# Fitting a minibinder to a DUF6508 surface

How can a binder cover exposed hydrophobic side chains while satisfying the charges beside them? That is the problem on this DUF6508 domain-containing protein from Pseudomonas coleopterorum, whose largely helical site mixes aromatic, aliphatic and charged residues. Every structure and outcome here is computed, and none is measured.

Target sequence: MVALKPLSKQTIDLVIQRAPPSWPNAKDAKQRAFDPSGLWSFLITVYFTDFMQPFDWQTEFSDGLPSTTDLTLIDHLSLEQLHKLLIAHIRKDHFCTDYLKELVESGYLSKLLARLATLRQAMP

Starting binder, a helical protein of 87 residues: SRKEELKSLLKKILKIIKEMKNIPIGEEYEKKIIEIDKKLDDFFSKDDSKENRRDYKAFIRLLGRLFKRSVDEEDVEKAFDKAFENQ

Computed backbone of the complex, before any changes:
């Protein structure tokens, strides 16, 4: 079990601001024919900040990632738990074609980002 | 070749990454991210194939790894070759 470096308010704000278009507060979100879910801007943002951090996500989520149709877990995530969960989903996309695209299209990523925004507002 | 075009794009983006390492996260930093996004868009948006989408994903993962490390040009080319020879 590895503690992540805490995210700054500035990093969280940038990630939320450059989220896919299904996130209602995304600034400058764009959809393109080749990227209709708007994932490129979001991926660039998470990879080019300290949002992506190393941890053994396969071991910490060895029982699988939480169900994307059971949303009750989201309201109970701490900031660090949410941060790890988001990283794990982003890394899973390397192994599963169109994985993040489907999370955007289902609205699940938007619900995770809504929790992130709630936790951001509670930061001291 | 497509590999050579990707290497050229990588070198251009790495110059921007070097500049970003001296900028605090904020408005000027975001302008650099937007500049990188535009360069990637210009290169990758012309082709809607699964191969192009896979290359894009591999390319941003490579950029993310290089962003977290000191970037020497010789090490960068070796990292690129390794990342794209297994595809």
């Amino acid at each position: 079990m590895v503690a992540l470096k805490p995210l700054s308010k500035q990093t969280i704000d940038l990630v939320i601001q450059r989220a896919p278009p299904s996130w209602p507060n995304a600034k400058d979100a764009k959809q393109r024919a080749f990227d209709p879910s708007g994932l490129w801007s979001f991926l660039i943002t998470v990879y080019f900040t300290d949002f992506m951090q190393p941890f053994d996500w396969q071991t910490e989520f060895s029982d699988g990632l939480p169900s994307t149709t059971d949303l009750t877990l989201i309201d109970h995530l701490s900031l660090e738990q949410l941060h790890k969960l988001l990283i794990a989903h982003i890394r899973k996309d390397h192994f599963c074609t169109d994985y993040l695209k489907e999370l955007v299209e289902s609205g699940y990523l938007s619900k995770l980002l809504a929790r992130l925004a709630t936790l951001r507002q509670a930061m001291p | 070749s497509r590999k050579e075009e990707l290497k050229s794009l990588l070198k251009k983006i790495l110059k921007i990454i070097k500049e970003m390492k001296n900028i605090p996260i904020g408005e000027e930093y975001e302008k650099k991210i937007i500049e990188i996004d535009k360069k990637l868009d210009d290169f990758f948006s012309k082709d809607d194939s699964k191969e192009n989408r896979r290359d894009y994903k591999a390319f941003i993962r490579l950029l993310g790894r290089l962003f977290k490390r000191s970037v020497d040009e010789e090490d960068v080319e070796k990292a690129f070759d390794k990342a794209f020879e297994n595809q």

Each mutant is built on and compared with the incumbent, the best design so far. Swaps always refer to the binder.

## Helices 2 and 3 against the target

What follows from I33L/R61I/F67H? In binder helix 2, I33 touches target R18. In helix 3, R61 meets target Y47 and hydrogen-bonds to H94, while F67 covers target F48 and T49.

Result: Predicted binding is stronger, and this mutant becomes the incumbent. L33 reaches target L14 and F48 as well as R18, I61 keeps Y47, and H67 keeps F48. Broader hydrophobic packing may outweigh the loss of salt bridges to target R18 and R32, though no swap is tested alone.

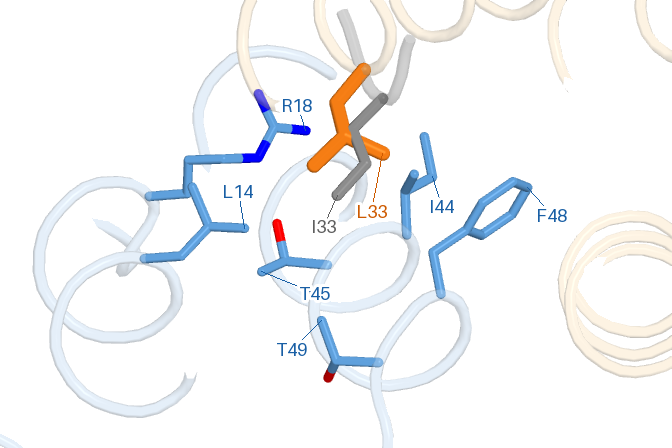
I33L near target L14, R18 and F48, with the old side chain gray, the new one orange and target residues blue. Only one of the repeated predictions is pictured each time, with dashes for its possible hydrogen bonds; the discussion ignores those that don't recur across predictions.

How does K50I/R53I/K57P fare in helix 3? K50 grazes target T97, R53 pairs with target D98, and K57 lies against target W40 while pairing with D93.

Result: A large predicted loss. Both salt bridges vanish, and the new residues make glancing contact at most. The acidic patch probably suffers for lack of partners, and proline may also disturb the helix.

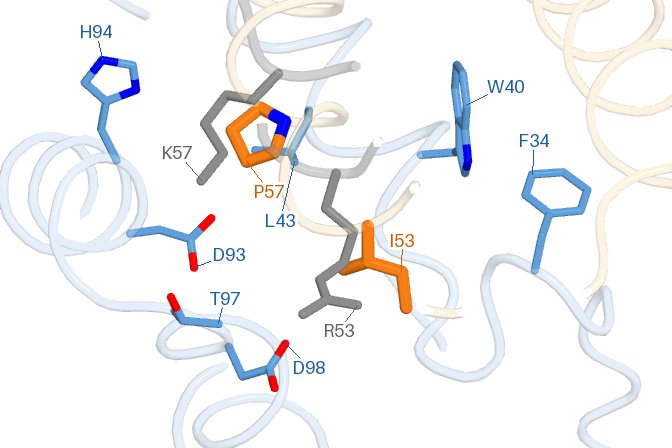
K57P and R53I near target W40, D93 and D98.

What about I17L/Y29F/L40G/S45T? I17, in helix 1, touches target F48. In helix 2, Y29 meets target L14 and hydrogen-bonds to the F48 backbone, L40 rests on target I44, and S45 brushes target A33 and F34.

Result: Predicted binding is far weaker, and the binder cannot be placed reliably. Phenylalanine lacks the bonding hydroxyl, and glycine removes packing while loosening a helix. Either could contribute.

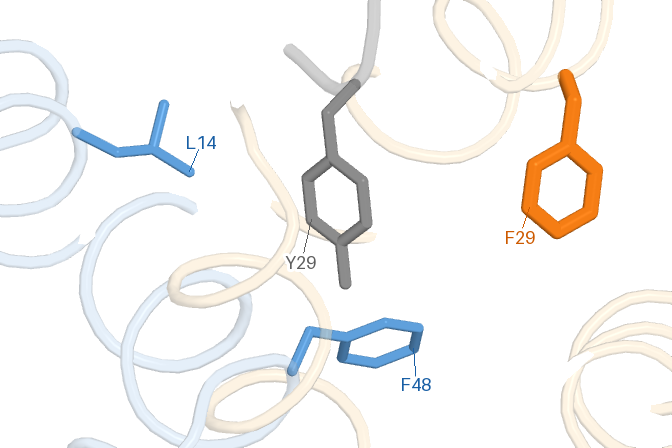
Y29F near target L14 and F48, with the mutant laid onto the incumbent's pose.

Does R53Y/Y56P/K57W help or hurt? In helix 3, R53 and K57 pair with target D98 and D93, and Y56 lies against target W40.

Result: It is expected to hurt badly. P56 still touches target W40 and W57 finds L43, but Y53 has no lasting partner. Lost salt bridges and a proline within the helix are plausible causes.

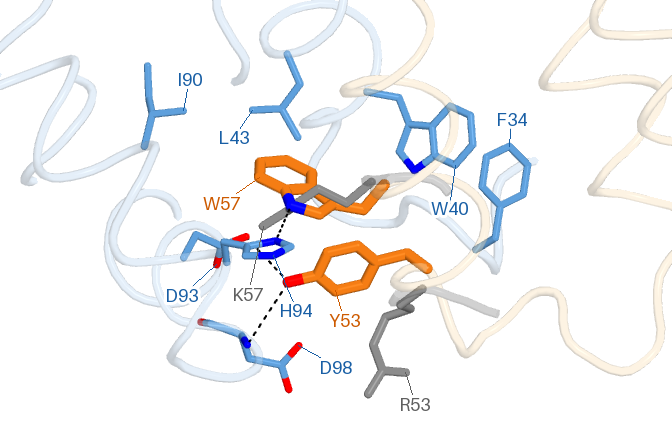
K57W and R53Y near target L43, D93 and D98.

Where does E30S/D48H/R53P/K57R lead? E30, in helix 2, touches target L14 and hydrogen-bonds to Q17. Loop residue D48 has no regular partner, while R53 and K57 hold their salt bridges.

Result: The modelled interface deteriorates. R57 preserves the pairing with target D93 and H48 gains F34, but S30 and P53 scarcely reach the target. Those weakened contacts, or proline's effect on the helix, may explain it.

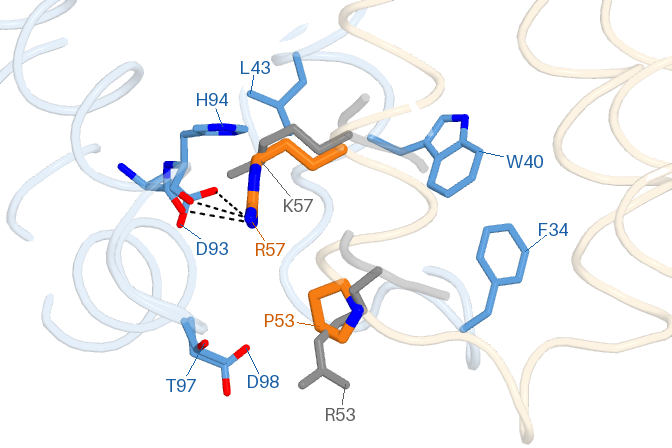
K57R and R53P near target D93, H94 and D98.

## Around target F48 and Y47

What does I17Y/Y29F/R53Y do? I17 touches target F48, Y29 bonds to that residue's backbone, and R53 pairs with target D98.

Result: Predicted binding is weaker. Y17 keeps target F48, F29 meets L14 and T49, and Y53 touches F34 and hydrogen-bonds to D98. The added packing apparently fails to repay the missing backbone bond and salt bridge.

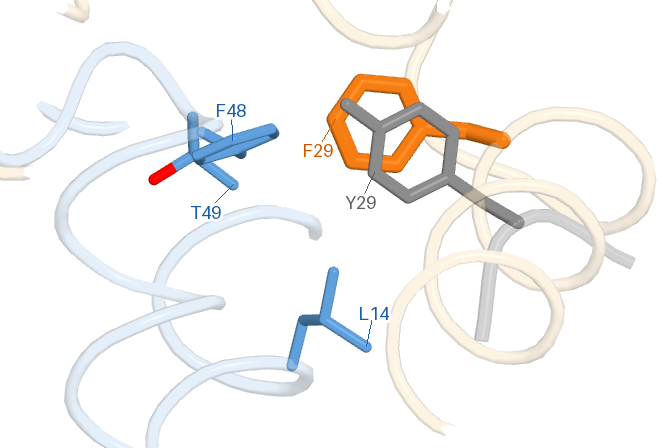
Y29F near target L14, F48 and T49.

How does L63A compare? L63, in helix 3, sits against target F48.

Result: A predicted gain, making this the incumbent. A63 still touches target F48. Binder I36 picks up target I44 and binder I61 picks up H94, although binder M20 leaves F48. The smaller side chain may let the helices settle more comfortably around the ring.

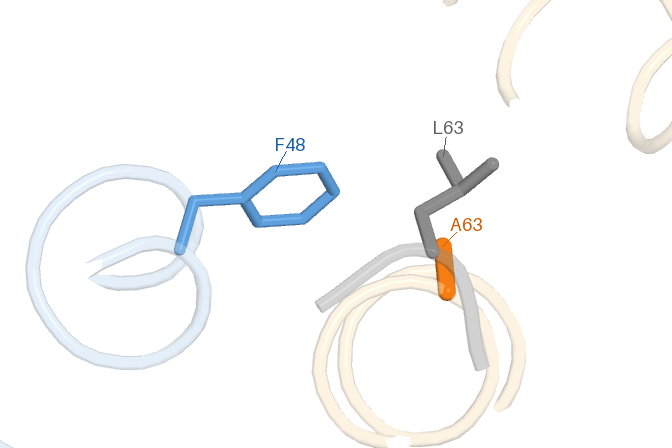
L63A beside target F48.

What comes of R54K/K57E/G64A in helix 3? R54 has no persistent contact, K57 pairs with target D93, and G64 skims target Y47 and F48.

Result: The combination is expected to hurt. K54 reaches target T97, E57 puts negative charge beside D93, and A64 meets Y47 and F48. Binder I36 loses target F48 and binder I60 loses W40. Repulsion or crowding by the added methyl could be responsible.

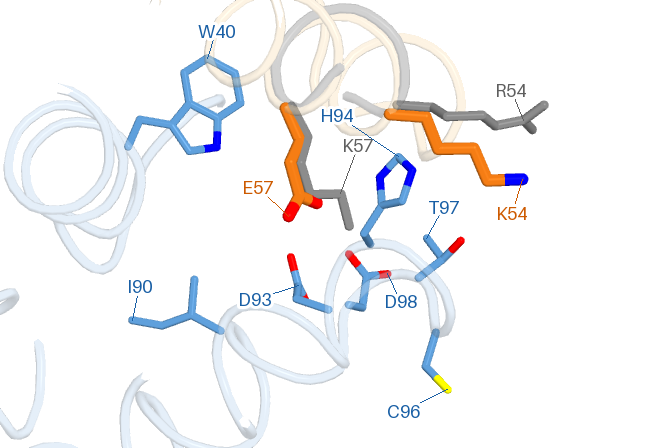
K57E and R54K near target D93, H94 and T97.

## The polar rim and the hydrophobic center

Does E30Y/I36F/D37Q/I61L shift the balance? In helix 2, E30 meets target L14 and Q17, I36 covers target I44 and F48, and D37 pairs with target R18 and bonds to S41. In helix 3, I61 touches target Y47 and H94.

Result: Predicted binding is about unchanged, so the incumbent stays. Y30 spreads across target L14, Q17 and R18, and F36 retains the old partners. Q37 hydrogen-bonds to target R18 and D35, while L61 loses H94. Gains and losses may cancel.

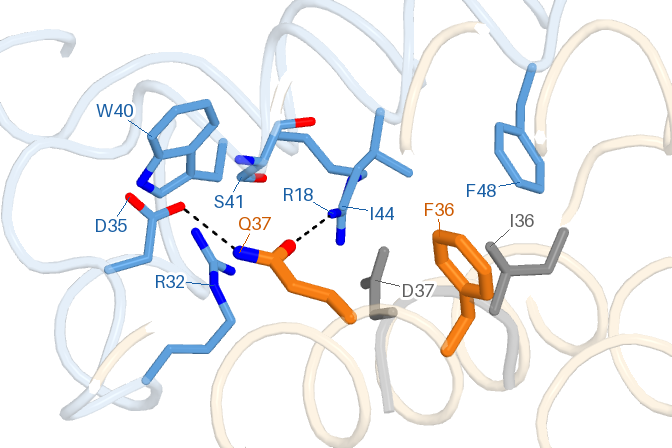
D37Q and I36F near target R18, D35, I44 and F48.

And D37Q/R54K/K57E/V71L? D37 and K57 pair with target R18 and D93 respectively. Neither R54 nor loop residue V71 has a stable target contact.

Result: The modelled interface improves, and all these swaps enter the incumbent. Q37 bonds to target R18 and D35 and lies against Q31, S41 and I44. E57 remains near the like charge of target D93 but touches L43 and bonds to the H94 backbone. K54 only grazes the target, L71 stays clear, and binder K38 gains a salt bridge to target D28.

An amide can both donate and accept hydrogen bonds, which suits a spot between opposite charges. Still, D37Q has already appeared in a neutral mutant and R54K/K57E in a losing one, so context seems to matter.

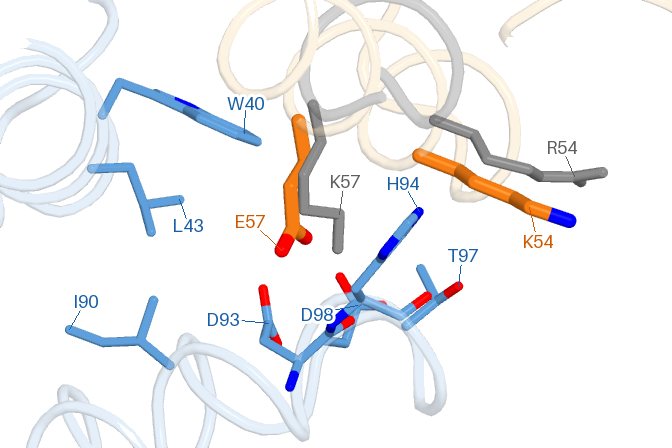
K57E and R54K near target L43, D93, H94 and T97.

What is the effect of I60W? I60, in helix 3, nestles among target W40, L43, I44 and Y47.

Result: A large predicted loss, with no dependable bound arrangement. Isoleucine probably fills this hollow already, leaving too little room for an indole ring.

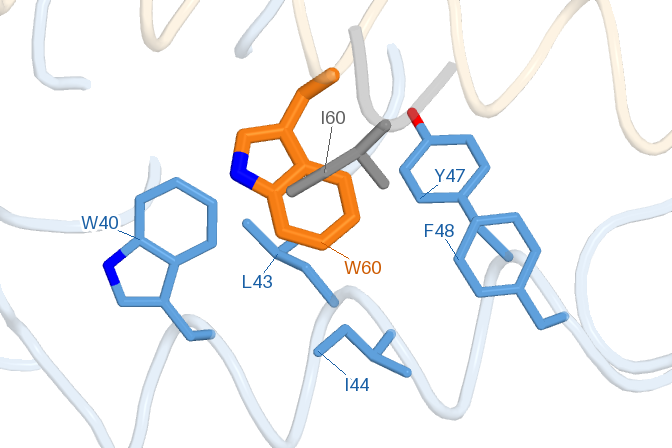
I60W among target W40, L43, I44 and Y47.

How does I25Q/I34N/Y56L/I61M turn out? Loop residue I25 rests on target Q10 and L14, and I34 in helix 2 skims target R18 and Q31. In helix 3, Y56 meets target W40, and I61 meets Y47 and H94.

Result: Predicted binding is much weaker. Q25 bonds to target T11 and N34 to R18, while L56 and M61 retain their partners. However, binder Q37 loses target Q31 and D35, and binder K38 loses D28. The new hydrogen bonds may be poor compensation for these losses and for reduced hydrophobic cover.

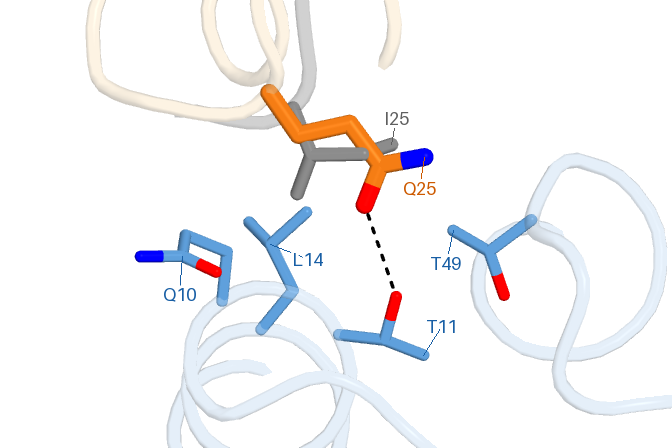
I25Q near target Q10, T11, L14 and T49.

What happens with E30D/K38E/D41E/F44W in helix 2? E30 touches target L14 and R18, K38 pairs with target D28, D41 meets target F34, and F44 has no consistent partner.

Result: The modelled interface deteriorates sharply. D30 pairs with target R18, and E41 and W44 reach W40. E38 loses contact, and binder Q37 again loses target Q31 and D35. Reversing the charge that faces target D28 is one plausible cause.

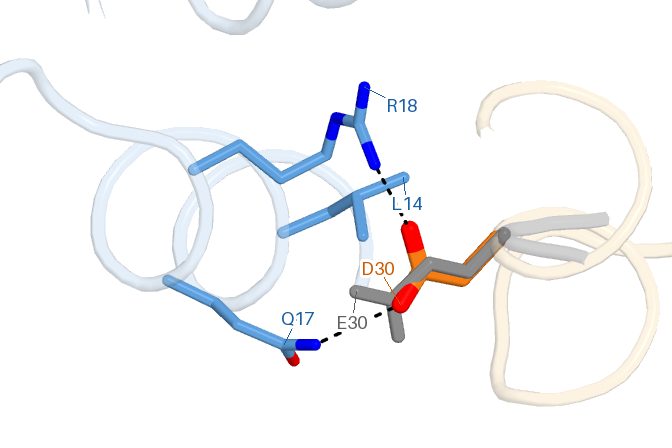
E30D near target L14, Q17 and R18.

What does A63W change? A63 lies against target F48.

Result: It is expected to hurt. W63 still touches target F48, but binder Q37 loses target Q31 and D35, and binder K38 loses D28. Alanine outperforms both leucine and tryptophan in the predictions, suggesting that bulk here disturbs the fit.

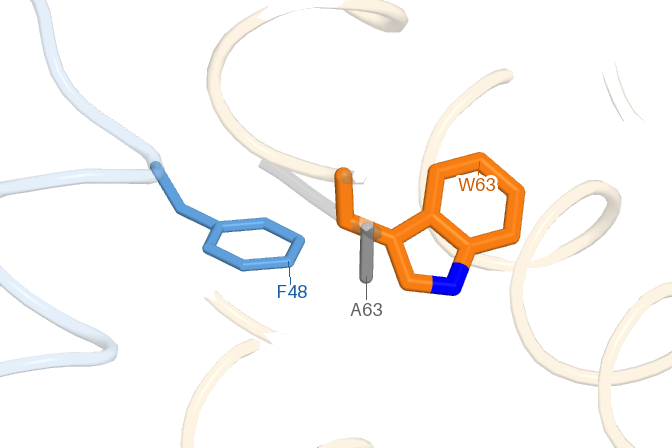
A63W beside target F48.

## Helix 2 and its neighbors

How does L33A play out? L33 spans target R18, I44, T45 and F48.

Result: Predicted binding is far weaker, and no trustworthy pose emerges. A methyl group probably cannot bridge these residues and leaves a gap. This lone swap marks the position as a likely anchor.

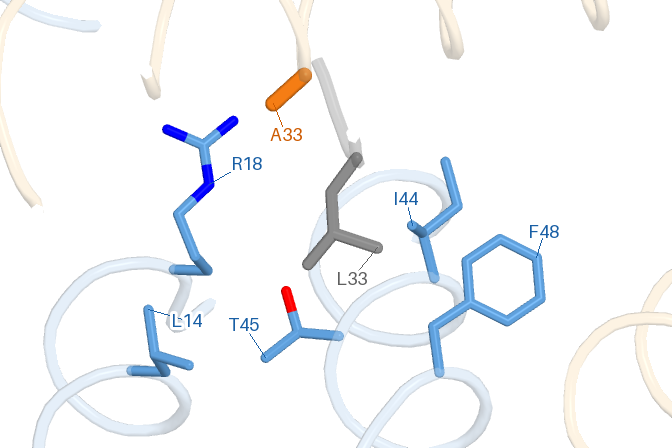
L33A near target R18, I44, T45 and F48.

What about I34V? I34 makes only glancing contact with target R18 and Q31.

Result: Predicted binding hardly moves, and the incumbent remains. V34 still brushes target R18, and this peripheral position apparently tolerates trimming. The salt bridge from binder K38 to target D28 disappears too, so its loss alone is unlikely to explain the earlier declines.

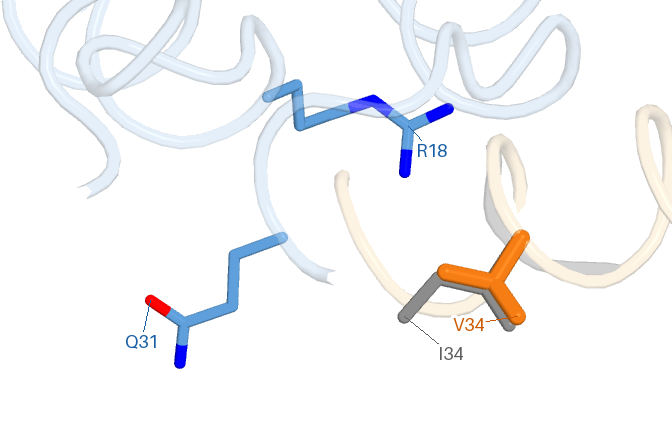
I34V near target R18 and Q31.

How does I25T/E30Q/L40F/E57Y compare? Loop residue I25 touches target Q10 and L14. In helix 2, E30 meets target L14 and R18, and L40 meets I44. In helix 3, E57 sits by target L43 and D93 and bonds to the H94 backbone.

Result: A large predicted loss. T25 keeps its partners, Q30 bonds to target Q17, F40 adds F48, and Y57 reaches W40 and bonds to D93. The H94 backbone bond goes, as do the links from binder Q37 to target Q31 and D35 and from binder K38 to D28. These contacts do not clearly explain so large a drop.

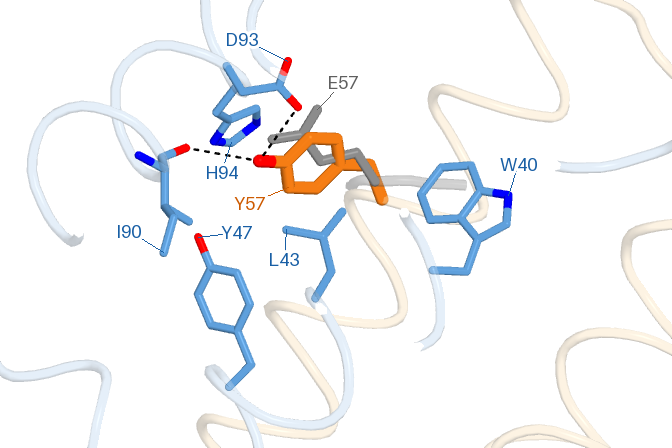
E57Y near target W40, L43, D93 and H94.

What follows from Q37R? Q37 hydrogen-bonds to target R18 and D35 and lies against Q31, S41 and I44.

Result: It is expected to hurt severely, and the binder's placement becomes uncertain. Arginine is longer than either aspartate or glutamine and brings positive charge toward target R18, so crowding and repulsion are both plausible.

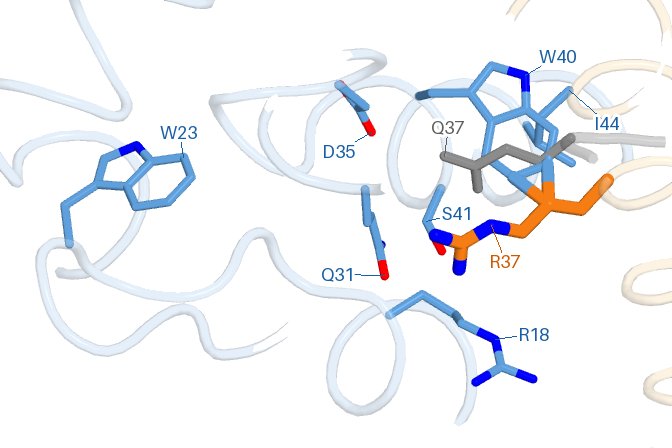
Q37R near target R18, D35, S41 and I44.

## What this target wants

The best design carries I33L/D37Q/R54K/K57E/R61I/L63A/F67H/V71L. Its predicted binding is far stronger than the starting binder's, and its interface is modelled with confidence.

Final binder: SRKEELKSLLKKILKIIKEMKNIPIGEEYEKKLIEIQKKLDDFFSKDDSKENRKDYEAFIILAGRLHKRSLDEEDVEKAFDKAFENQ

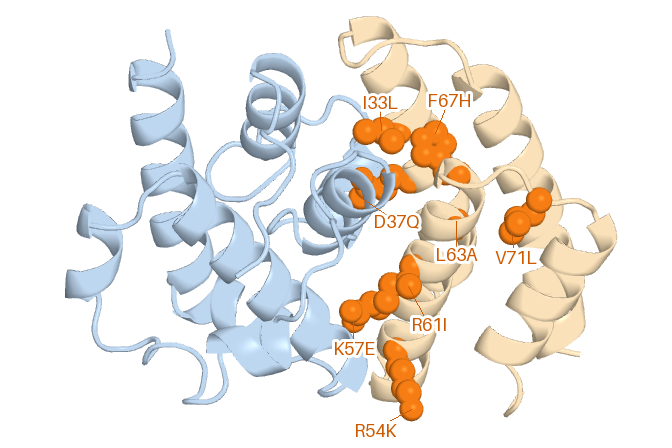
The final complex, with the target pale blue, the binder pale orange and side chains that differ from the start as orange spheres.

The predictions favor closely fitted hydrophobic residues over target W40, L43, I44, Y47 and F48. The clearest evidence supports leucine-sized packing at binder position 33, isoleucine rather than tryptophan at 60, and a small residue such as alanine at 63. Binder position 34 accepts either isoleucine or valine.

At the rim, they favor glutamine over arginine at binder position 37, between target R18 and D35. With less certainty, because these positions change only alongside others, they favor keeping binder Y29 for the target F48 backbone, R53 for target D98, and hydrophobic I25 and L40. Binder position 57 need not be positive, since the best design has glutamate there, bonding to the target H94 backbone.

The predictions argue against hollowing out binder position 33, adding bulk at 60 or 63, and placing positive charge at 37. Prolines in helix 3 also appear only in losing mutants.